Scientist: What surface does the binder cover?

Colleague: A patch of helices, loops and short strands on an Rv3235 family protein from Sinomonas, though our sequence may be just one domain. Every structure and binding outcome here is computed by a model, and none is measured.

Scientist: The target sequence is: MPIASPTPRRLHAVGSDNERKWIAQLAGRITGAALEVLGGHRPVQQLAAWMPRDLLAALQLRASLSRKDTPGAAPELALIHRATTVLSSRATMIRPGIYEACAVASDQLRSRAVAMRLEYSRDSGWRVTALEIG

The starting binder, a nanobody, is: EVQLQASGGGLVQAGGSLRLSCAASGSGYEIVNMAWYRQSPGKERELVAKSFGEYTDYADSVKGRFTISNDAAKNTVDLQMNSLKPEDTAVYYCNARVIPSNTSDLVLEDVWGQGTQVTVSS

Predicted structure:
Amino acid sequence: MPIASPTPRRLHAVGSDNERKWIAQLAGRITGAALEVLGGHRPVQQLAAWMPRDLLAALQLRASLSRKDTPGAAPELALIHRATTVLSSRATMIRPGIYEACAVASDQLRSRAVAMRLEYSRDSGWRVTALEIG
Amino acid sequence: EVQLQASGGGLVQAGGSLRLSCAASGSGYEIVNMAWYRQSPGKERELVAKSFGEYTDYADSVKGRFTISNDAAKNTVDLQMNSLKPEDTAVYYCNARVIPSNTSDLVLEDVWGQGTQVTVSS
């Protein structure tokens, strides 16, 4: 059995392969969370550290519209029982401090691709600056 | 949880140098970035330098004199302070922004170390 590491952190060199992998993992986590917001299983405010207010509002609006577009079913039961699993993610550095990332996630009904741009800012760290959900 | 341990402060004459070090320990979180802040008497805490990997950012008042560096293998971030001025006298604080290691919680938290006094005499 390997000895558990006592250290919680990674400091990543700018543009390194470790940074790219970390951004890809982050994009997967954000994708899963965003799809859970669309499905009604996660409050949008849990993404506030990663998205500006206009993206949060757009995501919340889309979530409200998706629930209205589910005819005939009990929305809470249909949405509450769908687990979201991230199937893949990847990230490409466009330039230092800017990545474009794509992730695919499944909610038991379908797989969806999500694309995002992540930018580093001195005030906020990494933030999503564009988000497209297919 | 994450804990930060800062060291290296002290008294130095103007024009001198000091090196501050901050070590992170603990589990259950990942560190997103680390930074040094300072607070002079009667003033608000201000950013001095921030590091994420090799990406760095500095307050204008310290550019060219201070250098932040990190050692990912040791989970440390250091602040080399050269050409110190009396205006640099402050309590210096190490900060880390952290996220839980699992995928269900995306809330960022700030962790602060104990301050370390830097005093620059004229």
């Amino acid at each position: 059995m390997p000895i558990a590491s006592p250290t919680p952190r990674r400091l990543h060199a700018v543009g390194s392969d470790n940074e790219r992998k970390w951004i890809a993992q982050l994009a997967g986590r954000i994708t899963g969370a965003a799809l859970e917001v669309l499905g009604g299983h996660r409050p949008v405010q849990q993404l506030a550290a990663w998205m500006p207010r206009d993206l949060l509002a757009a995501l919340q609006l889309r979530a409200s519209l998706s629930r209205k577009d589910t005819p005939g079913a009990a929305p809470e039961l249909a949405l509450i029982h769908r687990a979201t699993t991230v199937l893949s993610s990847r990230a490409t550095m466009i330039r230092p401090g800017i990545y474009e990332a794509c992730a695919v996630a499944s909610d038991q009904l379908r797989s969806r691709a999500v694309a995002m741009r992540l930018e580093y800012s001195r005030d906020s760290g990494w933030r999503v600056t564009a988000l497209e959900i297919g | 949880e994450v804990q930060l341990q800062a060291s290296g402060g002290g008294l130095v004459q103007a024009g001198g140098s000091l090196r501050l070090s901050c070590a992170a320990s603990g589990s259950g979180y990942e560190i997103v970035n680390m930074a040094w802040y300072r607070q002079s008497p009667g003033k608000e805490r201000e950013l001095v330098a921030k590091s994420f990997g090799e990406y760095t950012d500095y307050a204008d008042s310290v550019k060219g004199r201070f250098t932040i560096s990190n050692d990912a293998a040791k989970n440390t971030v250091d602040l080399q302070m050269n050409s110190l001025k009396p205006e640099d006298t402050a309590v210096y604080y190490c900060n880390a922004r952290v996220i839980p290691s699992n995928t269900s919680d995306l809330v960022l938290e700030d962790v602060w170390g104990q301050g370390t006094q830097v005093t620059v005499s004229s």

Numbering runs sequentially along each chain, with no antibody scheme. The first mutant combines I99L and T103S in CDR3. The start has no reliable pose, so the old residues have no contacts to go by. Which way do these mutations push predicted binding?

Colleague: Upward. A pose emerges, with Leu99 against the target's Arg29 and Trp50, and a backbone hydrogen bond linking Ser103 to Arg29. Leucine may fit better beside those long and flat side chains, but neither mutation can be credited alone. This becomes the parent sequence, the best so far, on which the next mutant is built.

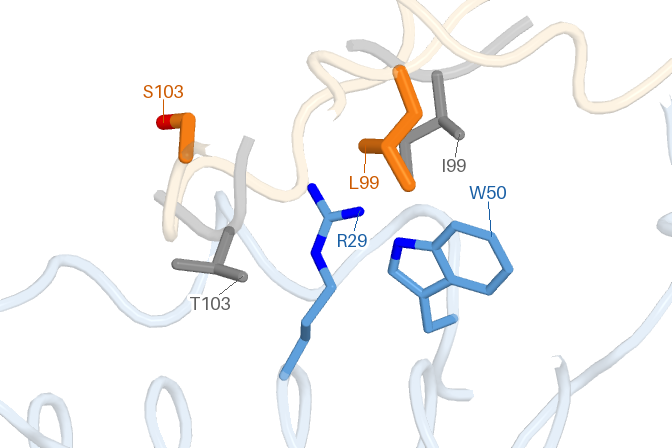
I99L and T103S near Arg29 and Trp50, with old side chains gray, new ones orange and target residues blue. Each close-up shows one of several predicted models, with close polar atoms joined by dashes; the text counts only contacts that most of the models share.

Scientist: Next are E30W in CDR1 and L99Y. The binder's Glu30 hydrogen-bonds to the target's Trp22, and Leu99 has the contacts you just described. Does the pair favour or disfavour binding?

Colleague: It strongly disfavours predicted binding, and the model cannot place the binder reliably. Tryptophan cannot accept a hydrogen bond as glutamate does, and tyrosine may crowd Trp50. Either could be responsible, and we keep neither.

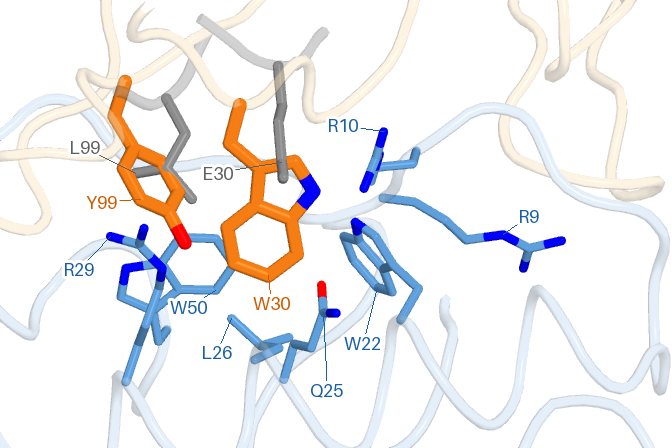
E30W and L99Y, with target residues including Trp22, Arg29 and Trp50.

Scientist: Now L99F with L106F, both in CDR3. Leu99 touches the target's Arg29 and Trp50. Leu106 nestles among its Arg29, Ile30, Leu47 and Trp50, with a backbone hydrogen bond to Trp50. Better binder or worse?

Colleague: A worse one, by prediction, with no dependable pose. Both positions stay hydrophobic, so I suspect shape: a rigid ring may not fit in at least one of these spaces. The leucines stay.

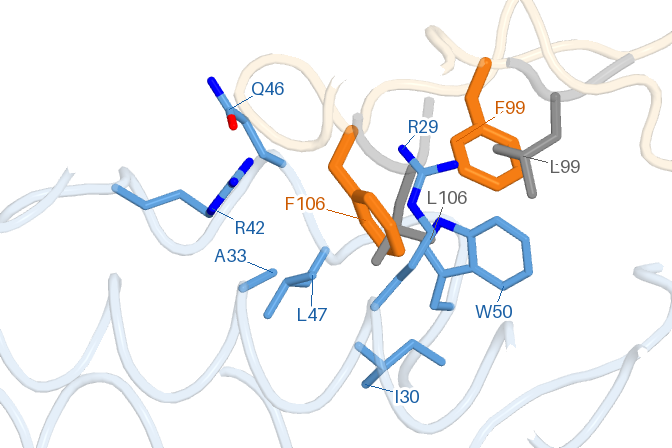
L106F and L99F, with target residues including Arg29, Ile30, Leu47 and Trp50.

Scientist: T56I changes a CDR2 residue with no lasting target contact, while L106D changes the leucine in that same pocket. Is this mutant predicted to improve on the parent sequence?

Colleague: No, it is a large step backward, and the pose becomes uncertain. Burying a carboxylate among nonpolar groups is costly, even with an arginine nearby. That makes Asp106 the likelier cause, though T56I isn't cleared. Both are dropped.

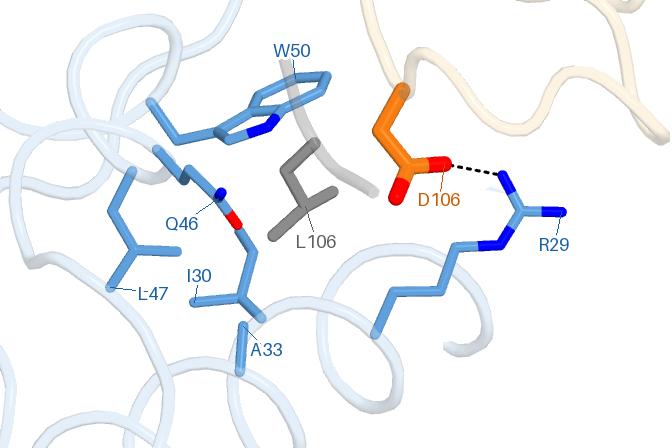
L106D, with target residues including Arg29, Ile30, Leu47 and Trp50.

Scientist: E30N alters the binder's hydrogen-bond partner for Trp22, and L106A alters the pocket leucine. Do they cost us anything?

Colleague: Yes, a great deal of predicted binding is lost, along with any trustworthy pose. Alanine would leave the pocket largely empty, and the shorter asparagine may not reach Trp22. Their effects can't be separated, and the parent sequence stands.

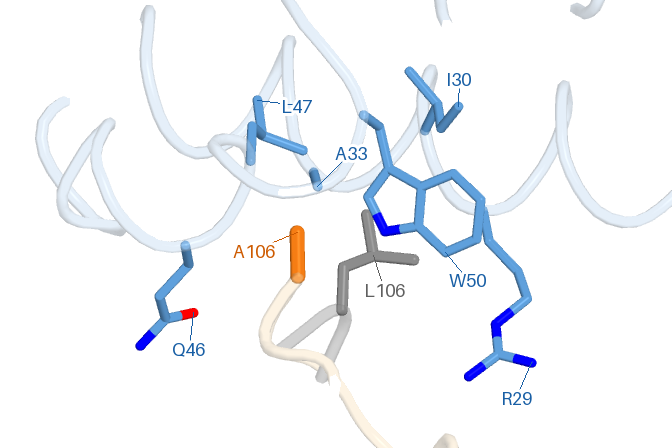
L106A laid onto the parent's pose, with target residues including Arg29, Ile30 and Trp50.

Scientist: Then I31L and V107T. In CDR1, Ile31 rests on the target's Pro8 and pairs backbone to backbone with its Arg9. In CDR3, Val107 lies against the target's Gln46. In which direction does predicted binding move?

Colleague: Up. Leu31 now rests on the target's Leu11, while Thr107 has no persistent contact. The binder's Asn102 gains a backbone hydrogen bond to Arg29, and Ser103 packs against that arginine. Meanwhile, Ser104 loses a hydrogen bond to the target's Arg42, and Leu106 leaves Leu47. A closer grip on Arg29 may outweigh those losses, but I can't say which mutation brings it about. Both carry forward.

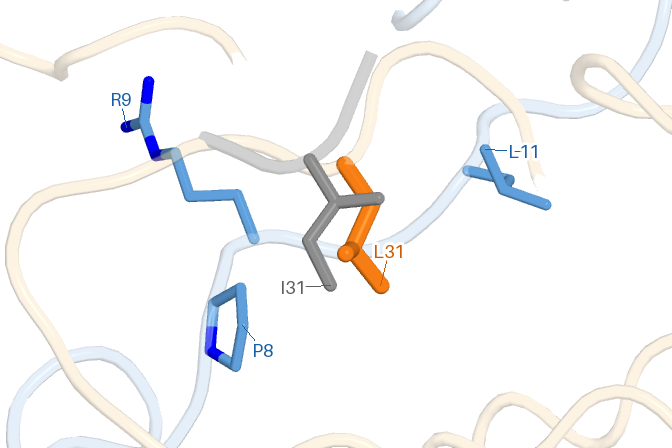
I31L beside the target's Pro8, Arg9 and Leu11.

Scientist: What about D57E with D110S? Asp57 in CDR2 packs against the target's Arg122 and forms a salt bridge with it. Asp110 in CDR3 makes no regular contact. Favourable or unfavourable?

Colleague: Unfavourable for predicted binding. Glu57 only grazes Arg122, and Ser110 stays clear of the target. The new Asn102 and Ser103 contacts with Arg29 disappear too. Glutamate may sit poorly despite keeping the charge, or Ser110 may unsettle CDR3 indirectly. Neither is kept.

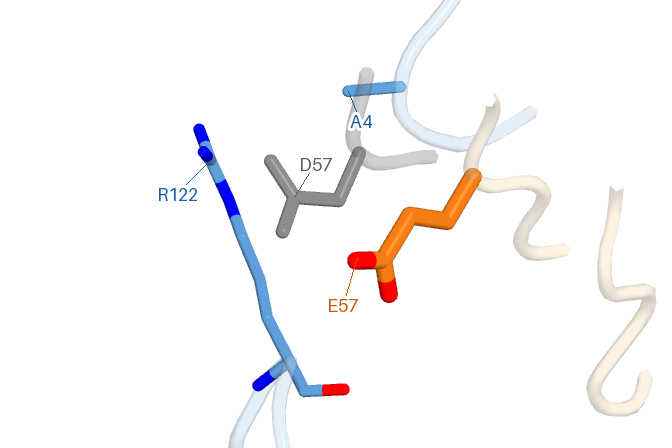
D57E with the target's Ala4 and Arg122.

Scientist: Take Y55N and S104L. Tyr55 in CDR2 lies among the target's Val14, Gly97, Tyr120 and Trp126, and hydrogen-bonds to the Gly97 backbone. Ser104 in CDR3 has a backbone hydrogen bond with Arg42. Do we get a better or a worse binder?

Colleague: A far worse one in the model, with no convincing pose. Asparagine can replace neither the ring's broad surface nor the reach of its hydroxyl, which seems the likelier explanation. Leu104 could also disturb its loop. We discard both.

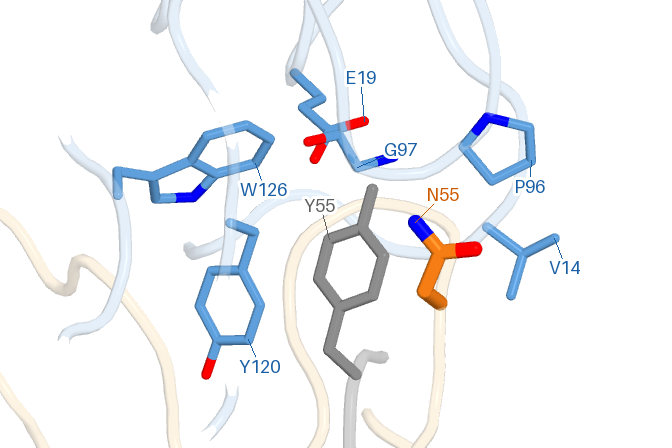
Y55N, with target residues including Val14, Gly97, Tyr120 and Trp126.

Scientist: Here is L106Q alone. The parent's Leu106 touches the target's Arg29, Ile30 and Trp50, and keeps its backbone bond to Trp50. Is this a predicted improvement?

Colleague: No, a big step back, and the binder has no secure placement. This time the position is isolated. Glutamine is roughly leucine's size but polar, so the pocket apparently needs nonpolar bulk. Together with the phenylalanine, aspartate and alanine mutants, that suggests both shape and hydrophobicity matter. Leu106 remains.

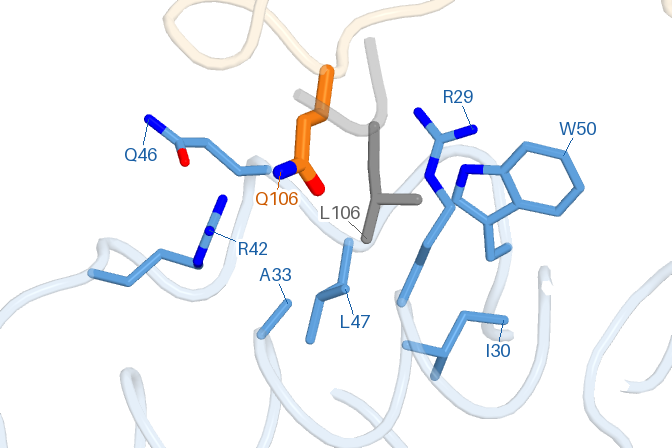
L106Q laid onto the parent's pose, with target residues including Arg29, Ile30 and Trp50.

Scientist: E54K and D57H both change CDR2. Glu54 lies against the target's Ala13 and Val14, and Asp57 has its salt bridge to Arg122. Is there a cost?

Colleague: No, predicted binding improves, and the pose shifts. Lys54 brushes the target's Val14, Glu19 and Met93. His57 packs against Arg122, so the salt bridge appears dispensable. Leu31 gains a backbone pairing with the target's His12, and the framework's Asn75 meets Leu11, while Tyr55 loses its packing on Val14 and Gly97. A positive charge near Glu19 may help, though neither mutation is isolated. Both join the parent sequence.

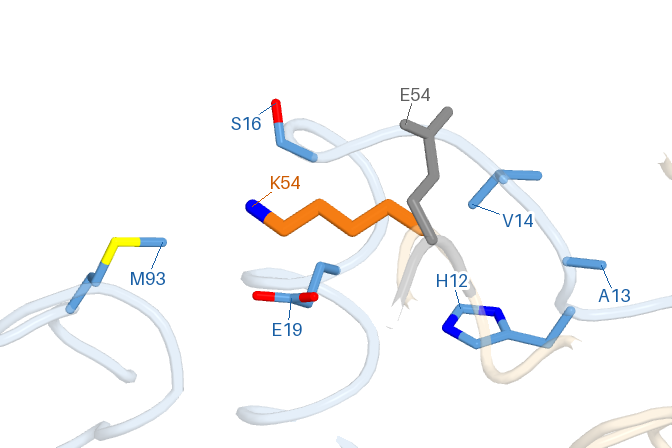
E54K, with target residues including Val14, Glu19 and Met93.

Scientist: L31I, by itself, restores the starting residue. Leu31 currently touches the target's Leu11 and pairs with the His12 backbone. Where does that push predicted binding?

Colleague: Nowhere much. Ile31 keeps both contacts, probably because either isomer offers a similar hydrophobic surface and the pairing needs only backbone. The binder's Val32 gains contact with Trp22, but its Lys63 approaches the like-charged Arg122, and Ser103 stops packing against Arg29. Leu31 stays.

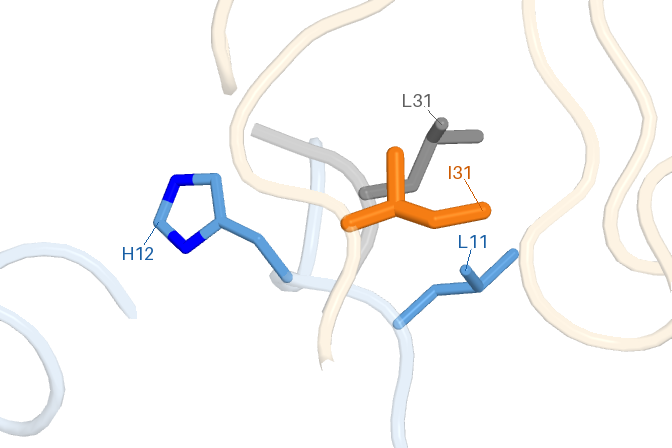
L31I beside the target's Leu11 and His12.

Scientist: In CDR3, consider P100Q with S101T. Pro100 hydrogen-bonds through its backbone to the target's Arg29, which Ser101 only skims. Do they favour binding?

Colleague: They are predicted to disfavour it. Gln100 keeps the backbone bond, and Thr101 has no consistent contact. The pose moves, breaking the contacts of Leu31 with His12, Asn75 with Leu11 and Asn102 with Arg29. Proline may hold the loop in a useful shape, although threonine could contribute to the loss. The parent sequence is unchanged.

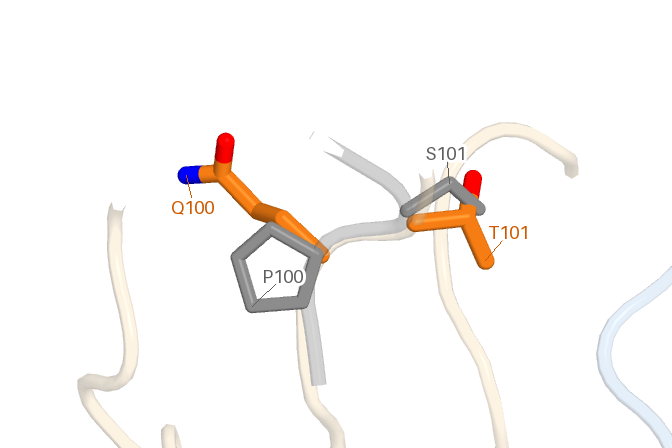
P100Q and S101T, with no target residue near enough to draw.

Scientist: Next, L99I and L108V in CDR3. Leu99 sits against the target's Arg29 and Trp50, and Leu108 against its Ala49 and Trp50. Better or worse?

Colleague: Much worse, the model predicts. Both new residues touch the same partners, yet the pose shifts, Glu30 loses its bond to Trp22, and Leu31 its pairing with His12. Isoleucine and valine branch next to the backbone, which may change how the loop seats. That would fit the earlier gain involving I99L, without proving it. We keep both leucines.

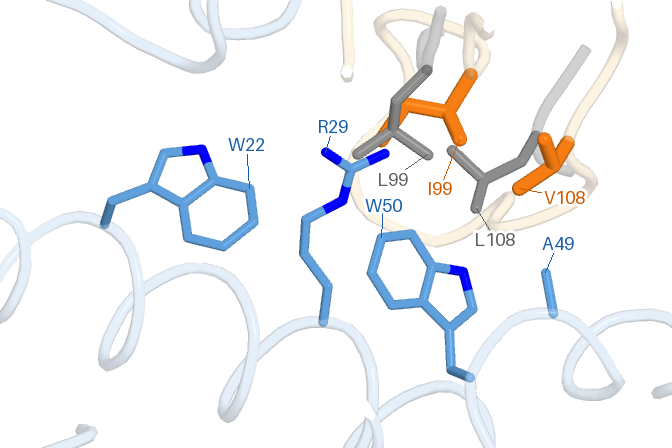
L99I and L108V with the target's Trp22, Arg29, Ala49 and Trp50.

Scientist: Now L31I comes with H57Y. Leu31 contacts the target's Leu11 and His12, and His57 rests against Arg122. Is this expected to beat the parent sequence?

Colleague: No, it falls behind. Tyr57 still rests against Arg122, but the pose shifts, and Ile31 moves to the target's Pro8 and the Arg9 backbone. Since L31I alone is about neutral, suspicion falls on the larger ring at 57, or on the combination. Neither carries forward.

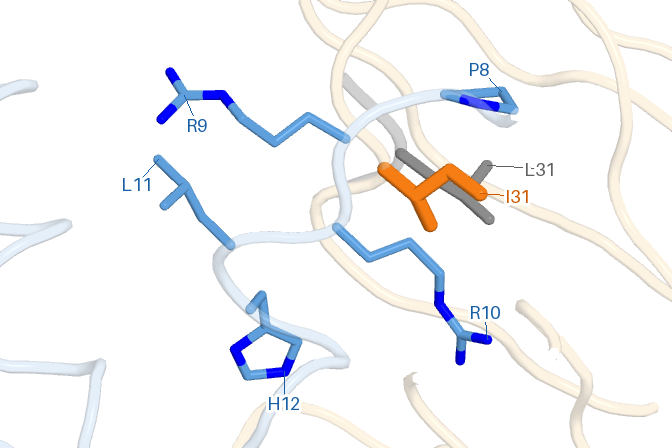
L31I with the target's loop from Pro8 to His12.

Scientist: M34R changes a CDR1 methionine that has no stable target contact. Does it cost any binding?

Colleague: No, predicted binding rises, and we keep it. Arg34 has no stable contact either. Elsewhere, the binder's Leu31 gains packing on Ala13, Val32 on Trp22, and Lys50 on Arg122. The effect is presumably indirect, and the contacts don't reveal how it arises.

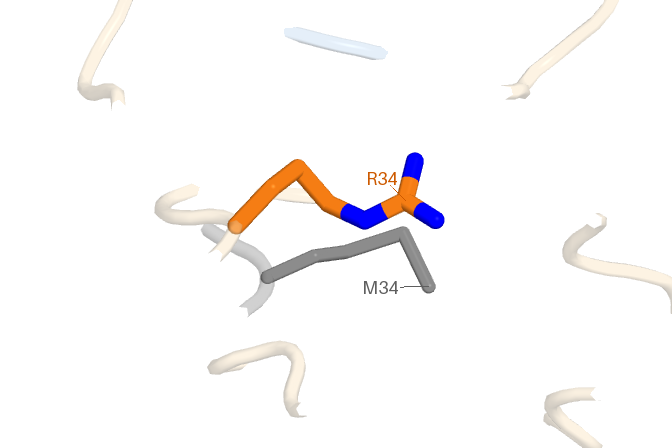
M34R, with no target residue close enough to be shown.

Scientist: Which design is best overall?

Colleague: That last mutant, carrying I31L, M34R, E54K, D57H, I99L, T103S and V107T. Its predicted binding is far better than the start's, though the interface is only moderately certain.

Its sequence is: EVQLQASGGGLVQAGGSLRLSCAASGSGYELVNRAWYRQSPGKERELVAKSFGKYTHYADSVKGRFTISNDAAKNTVDLQMNSLKPEDTAVYYCNARVLPSNSSDLTLEDVWGQGTQVTVSS

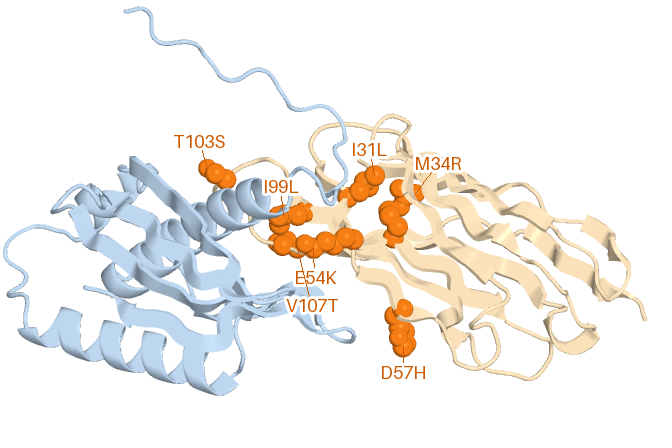
The final complex, with the target pale blue, the binder pale orange and side chains that differ from the start as orange spheres.

Scientist: So what does this target want from a binder?

Colleague: In CDR3, the predictions favour leucines at 99, 106 and 108, covering the target's Arg29, Ile30, Ala49 and Trp50. The evidence is clearest for Leu106. The loop from Pro100 onward also supplies backbone hydrogen bonds to Arg29 and Arg42.

In CDR2, they favour aromatic Phe52 and Tyr55 against the target's Tyr120 and Trp126, though Phe52 is never varied. Lys54 forms a salt bridge with Glu19 in the final model, and His57 packs against and hydrogen-bonds to Arg122.

In CDR1, they favour Glu30 as an acceptor for Trp22, leucine or isoleucine at 31 beside Leu11, and backbone pairing along the target's His12 to Val14. Arg34 helps without a direct contact.

Above all, they argue against a polar side chain at 106. With less certainty, because those mutations come in pairs, they also discourage a small or charged residue there, rings at 99 or 106, branching next to the backbone at 99 or 108, tyrosine at 57, and giving up Glu30, Tyr55 or Pro100.